A helical surface lined mostly with alanines poses an awkward problem for a binder. Such side chains offer little to grip: no charge, no hydrogen-bonding group, only small greasy patches that reward a close fit. What polarity there is comes from a few serines, a glutamine and an acidic residue near the turn between two helices. The protein here is a nuclear transport factor 2 family protein from Microbispora rosea, and the binder is a nanobody, which reaches its target through three loops, CDR1, CDR2 and CDR3.

The target's sequence: MTTDNGSTDNGSIVRQALAALIATGDVDALASSLSDDFVHHRPDGTRTKADWLADVRAALVPLAGMQVEIRHLLADGDHVMMHSRRRLPGAGPEIAVVDIWRLDDGLIAEAWEIIEPVAEATGHLTWWEPAREGGLG

The starting nanobody's sequence: QVQLQESGGGLVQPGGSLRLSCAASGFTFSPLGMRWYRQAPGEEREFVAFINLNNGKTNYADSVKGRFTISRDNGKNTLYLQMNSLKPEDTAVYFCVAKFDIDDRSWGQGTQVTVSS

Both chains are numbered sequentially from their first residue. Every structure and every change in binding described here was computed, not measured, so whether any of these designs truly binds is unknown.

In the starting model, CDR1 placed F29 against the target's A23 and T24, L32 against A20 and A29, and R35 in a salt bridge with D26. CDR2 set F50 on A29 and S32, while N52 and N55 hydrogen-bonded around S32 and S33; N54 lay on Q16 and K57 on L107. CDR3 brought K99 to T24 and D26, and I102 to T24. This design was the first "current lead", the one against which each variant was compared.

The first variant was G33Y, in CDR1. Scoring G33Y suggested much poorer binding to the target. G33 made only slight contact with the target's D26 and A29, and with tyrosine there the model no longer settled on a confident placement. The likely reason is bulk: a large ring replaced a residue with no side chain. The lead stayed as it was.

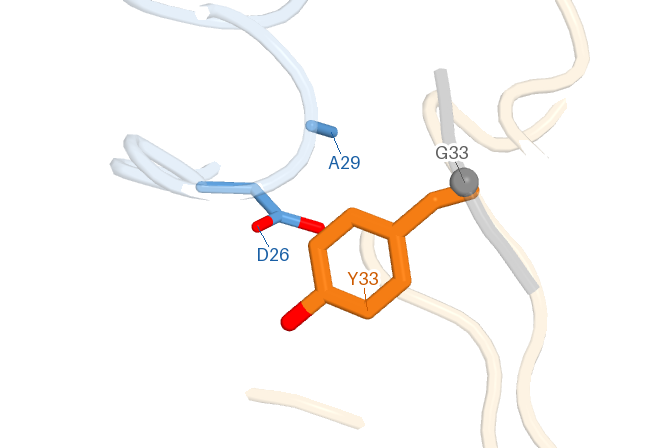
G33Y in CDR1, with the old residue in gray, the new side chain in orange and the target's D26 and A29 in blue. These views use one predicted model apiece and draw its polar contacts as dashes; the text counts only contacts that most of the models share.

Next came L32Y, one position earlier in CDR1. The binding outcome for L32Y, with the current lead as the point of comparison, was a large predicted loss. L32 had rested on the target's A20 and A29, an all-alanine contact. With tyrosine the docked arrangement became uncertain, perhaps because a bigger side chain with a polar hydroxyl suited that greasy patch less well. The lead was kept.

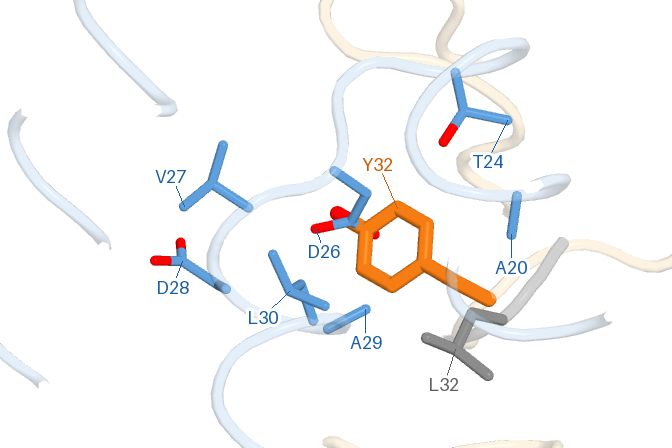
L32Y in CDR1, shown with the target's A20, T24, D26, V27, D28, A29 and L30.

The third variant moved to CDR2 with N52D. N52D in the binder was predicted to weaken binding to the target greatly. N52 had hydrogen-bonded to the target's S32 and S33, and that contact could not be confidently placed once aspartate took over. The two side chains are nearly the same size, so the added negative charge is the probable culprit. The lead did not change.

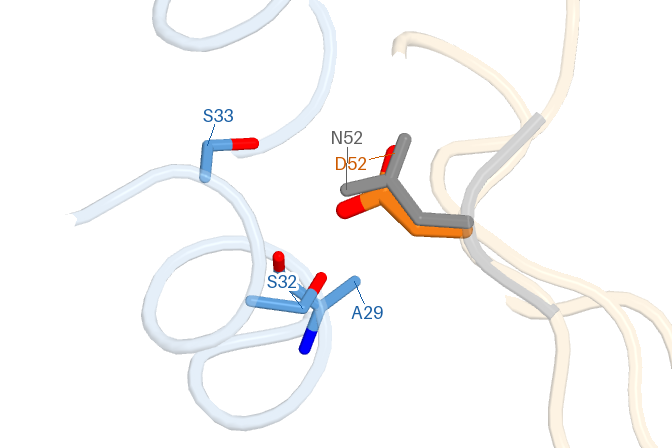
N52D in CDR2, shown with the target's A29, S32 and S33.

F100Y followed, in CDR3. Scoring F100Y suggested much poorer binding to the target. F100 had only grazed the target's A23 and T24, and the swap added just a hydroxyl, yet confidence in the modelled complex was lost. Such light contacts do not explain so large an effect. The lead remained the starting design.

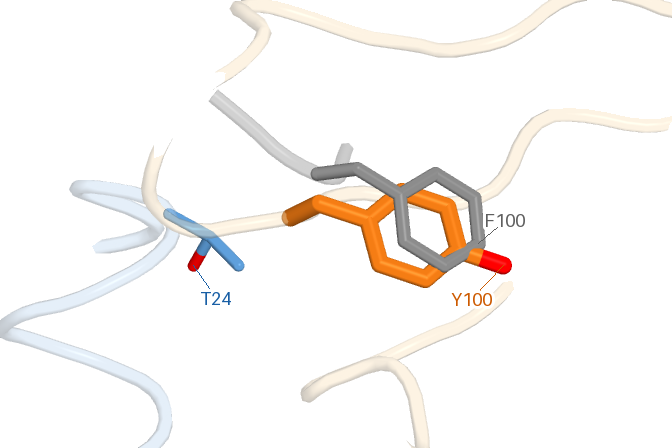
F100Y in CDR3, shown with the target's T24.

The next variant, F29I/F100V, joined a CDR1 swap to a CDR3 swap. The binding outcome for the pair, with the current lead as the point of comparison, was a predicted gain. F29 had lain on the target's A23 and T24; I29 lay on A19 and A23 instead. V100 touched A23 and T24 as lightly as F100 had. Elsewhere, K99 gained a contact with G25 and I102 one with A64. Compact aliphatic side chains may suit the small alanines here, but the two swaps arrived together and neither can be credited alone. F29I/F100V became the current lead.

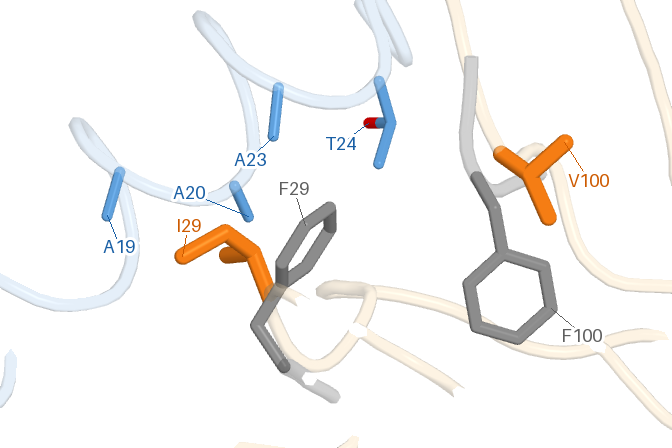
F29I/F100V in CDR1 and CDR3, shown with the target's A19, A20, A23 and T24.

On that new lead, P31E/F50R changed one residue in CDR1 and one in CDR2. P31E/F50R in the binder was predicted to weaken binding to the target greatly. P31 had brushed the target's A20, while F50 had covered A29 and S32; neither replacement could be confidently placed. Both swaps put charge where an uncharged side chain had faced alanine, a plausible cause, though their separate effects are unknown. The lead was retained.

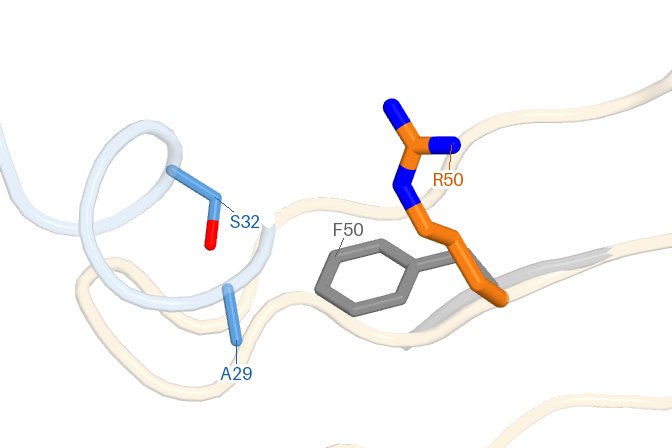
F50R in CDR2, shown with the target's A29 and S32.

K99G then tested CDR3. Scoring K99G suggested much poorer binding to the target. In the lead, the K99 side chain hydrogen-bonded to the backbone of the target's T24 and lay against G25 and D26. Glycine has no side chain to do either, and the predicted placement lost its certainty. Losing a positive charge beside the acidic D26 probably mattered too. The lead was unchanged.

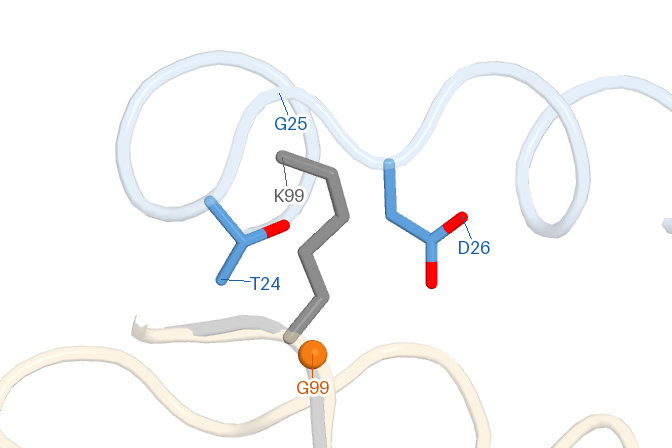
K99G in CDR3, shown with the target's T24, G25 and D26.

K99A was a second swap at the same position. The binding outcome for K99A, with the current lead as the point of comparison, was again a large predicted loss. Alanine restores only a methyl group, which cannot stand in for lysine's reach, its charge or its hydrogen bond to the T24 backbone. Once more no dependable docking emerged, and the lead stood.

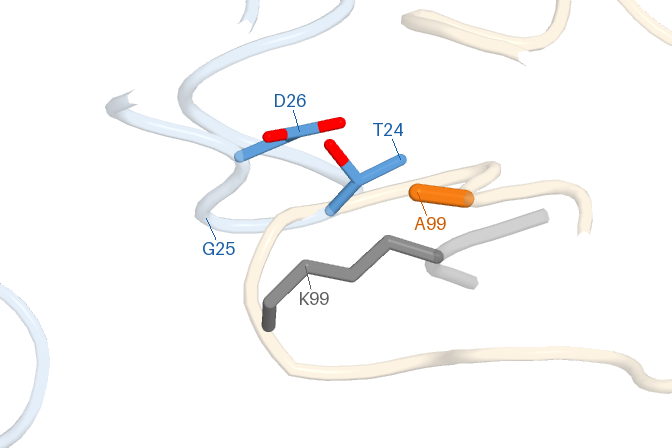
K99A in CDR3, shown with the target's T24, G25 and D26.

L32V/F50L altered two hydrophobic residues, in CDR1 and CDR2. L32V/F50L in the binder was predicted to weaken binding to the target greatly. In the lead, L32 sat on the target's A17 and A29, and F50 on A29 and S32. Both replacements stayed hydrophobic but were smaller, so lost contact area is a reasonable inference for a pair whose pose became unreliable. Which swap did more harm cannot be told. The lead held.

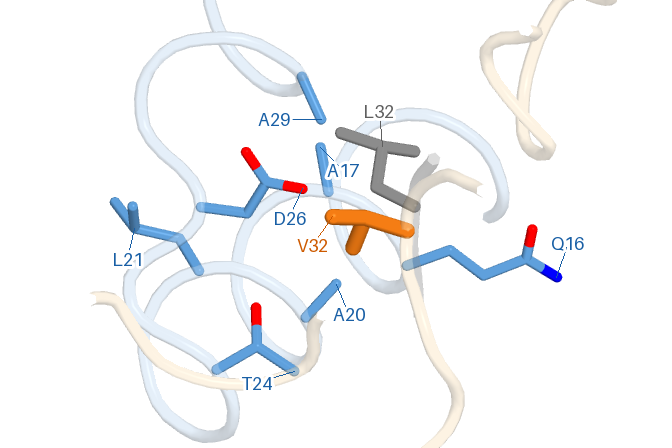
L32V in CDR1, shown with the target's Q16, A17, A20, L21, T24, D26 and A29.

I102V made a subtler change in CDR3, removing a single methylene. Scoring I102V suggested better binding to the target. The hydrogen bond between this residue's backbone and that of the target's T24 survived, as did the contact with L60, while the contact with A64 disappeared. A lost contact does not explain a gain; perhaps the slimmer side chain simply fitted more easily. I102V joined the two earlier swaps in the current lead.

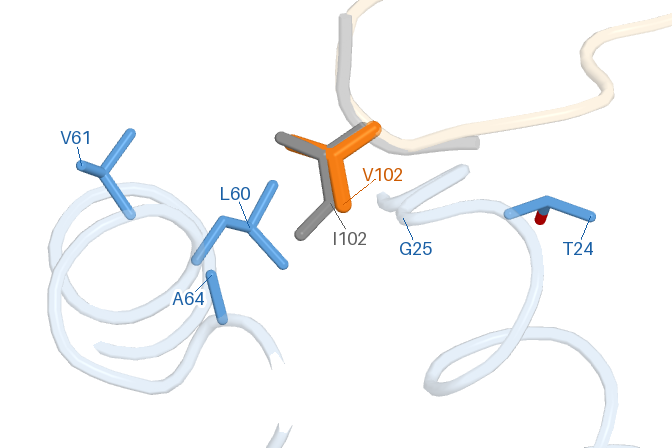
I102V in CDR3, shown with the target's T24, G25, L60, V61 and A64.

G33N/D101Y returned to position 33 and added a CDR3 swap. The binding outcome for the pair, with the current lead as the point of comparison, was a large predicted loss. G33 lightly touched the target's D26 and A29, and D101 its A23 and T24. Both residues were replaced by larger ones, and the model lost its hold on the complex. Crowding is a fair guess, but the swaps were not separated. The lead did not move.

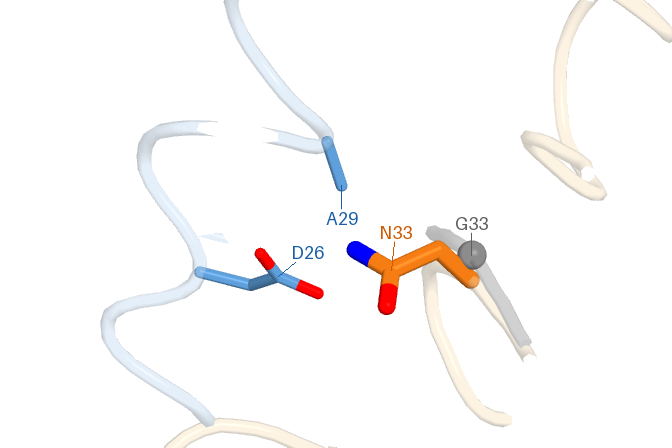
G33N in CDR1, shown with the target's D26 and A29.

F50I, in CDR2, examined position 50 by itself. F50I in the binder was predicted to weaken binding to the target greatly. This time the model still gave a defined interface. I50 kept the contact with the target's A29 but lost S32, and N54 lost its hydrogen bond to Q16. L32 gained L30, and N52 gained a hydrogen bond to the backbone of A29, without making up the deficit. Isoleucine is hydrophobic but lacks phenylalanine's broad, flat ring, which probably accounts for part of the loss. The lead was kept.

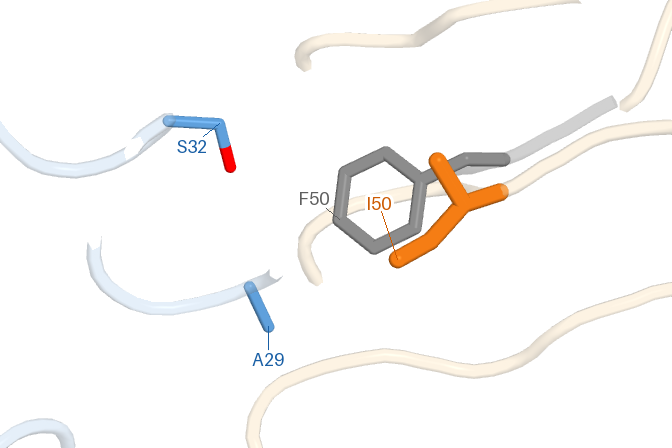
F50I in CDR2, shown with the target's A29 and S32.

N54S/K99L combined swaps in CDR2 and CDR3. Scoring N54S/K99L suggested much poorer binding to the target. N54 had hydrogen-bonded to the target's Q16, and K99 had served T24, G25 and D26 as before. Leucine is sizeable but uncharged, and cannot make lysine's side-chain hydrogen bond; that loss is a likely contributor to the unsettled pose. The part played by N54S stays open. The lead remained in place.

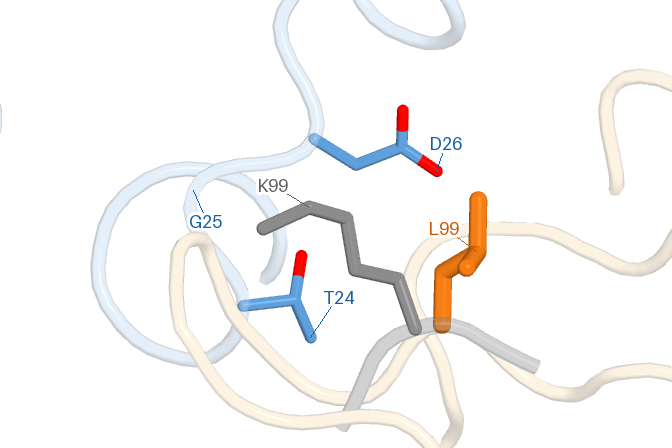
K99L in CDR3, shown with the target's T24, G25 and D26.

N54L then changed position 54 alone. The binding outcome for N54L, with the current lead as the point of comparison, was a predicted gain. Asparagine's hydrogen bond to the target's Q16 gave way to leucine's contact with both I13 and Q16. The inference is that a greasy side chain beside I13 was worth more than one polar contact. N54L was carried forward into the current lead.

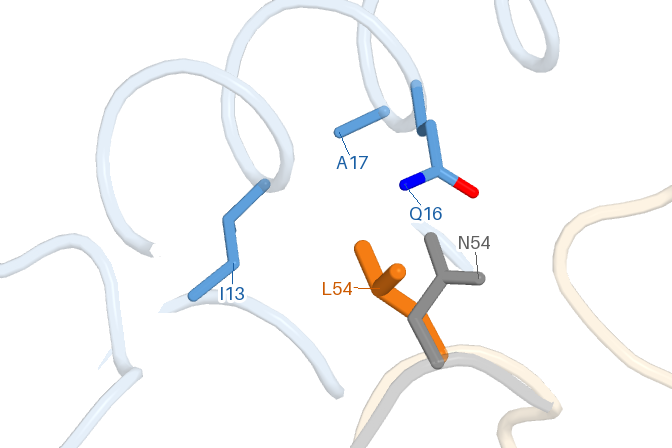
N54L in CDR2, shown with the target's I13, Q16 and A17.

I29F/L32Y put phenylalanine back at position 29 and tyrosine again at position 32, both in CDR1. I29F/L32Y in the binder was predicted to weaken binding to the target greatly. I29 had lain on the target's A19 and A23, and L32 on A17 and A29; neither new ring could be confidently positioned. L32Y had already fared badly alone, so the result says little about I29F. The lead was unaffected.

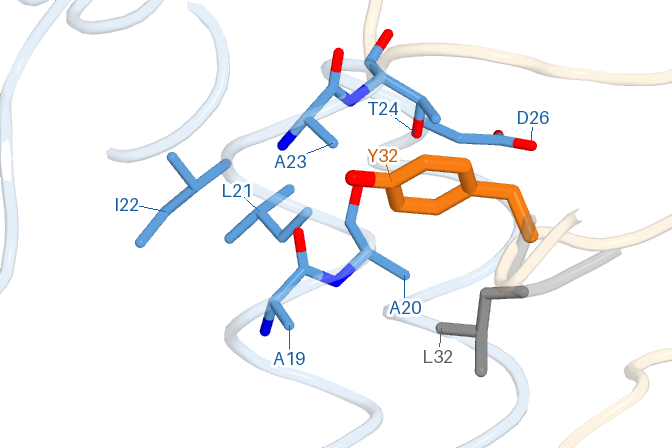
L32Y in CDR1, shown with the target's A19, A20, L21, I22, A23, T24 and D26.

N52Y revisited the CDR2 asparagine. Scoring N52Y suggested much poorer binding to the target. N52 had still been hydrogen-bonding to the target's S32 and S33, and tyrosine left that arrangement without a trustworthy model. Tyrosine can form hydrogen bonds too, but it is far larger, so size is the probable obstacle. The lead stayed put.

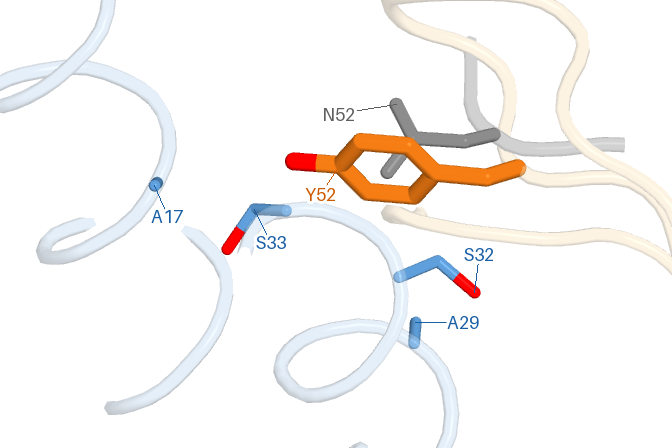
N52Y in CDR2, shown with the target's A17, A29, S32 and S33.

The best design overall was therefore the starting nanobody carrying F29I, F100V, I102V and N54L. It was predicted to bind far better than the start, with a confidently modelled interface.

The final nanobody's sequence: QVQLQESGGGLVQPGGSLRLSCAASGFTISPLGMRWYRQAPGEEREFVAFINLLNGKTNYADSVKGRFTISRDNGKNTLYLQMNSLKPEDTAVYFCVAKVDVDDRSWGQGTQVTVSS

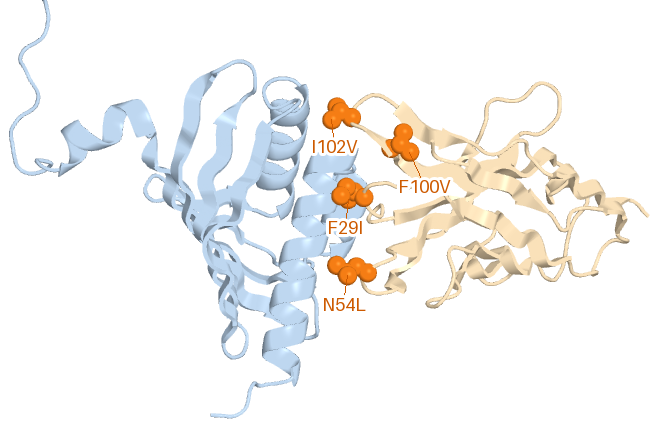
The whole final complex, with the target in pale blue, the binder in pale orange and the side chains that differ from the start as orange spheres.

Taken together, the predictions favor a binder that meets this alanine-rich surface with closely fitted hydrophobic side chains and a few well-placed polar ones. Position 50 favors phenylalanine over A29 and S32: isoleucine alone was much worse, and leucine and arginine failed in combination with other swaps. Position 32 favors leucine against A17 and A29; tyrosine failed alone, while valine was tried only alongside F50L. Position 54 favors leucine, which reaches I13 as well as Q16, and position 102 favors valine over isoleucine, for reasons the contacts leave unclear. Isoleucine at 29 and valine at 100 are favored only as a pair.

Among the polar positions, 99 calls for lysine, whose charge and length suit D26 and the T24 backbone; glycine and alanine each failed alone, and leucine failed beside N54S. Position 52 calls for asparagine, small and neutral, facing S32 and S33. R35, in its salt bridge with D26, N55, bonded to the S32 backbone, and K57, against L107, were never varied, so their importance is only presumed from their contacts.

The predictions advise against a bulky residue at 33, where tyrosine failed alone and asparagine failed with D101Y, against tyrosine at 32, 52 or 100, against negative charge at 52, and against trimming the lysine at 99.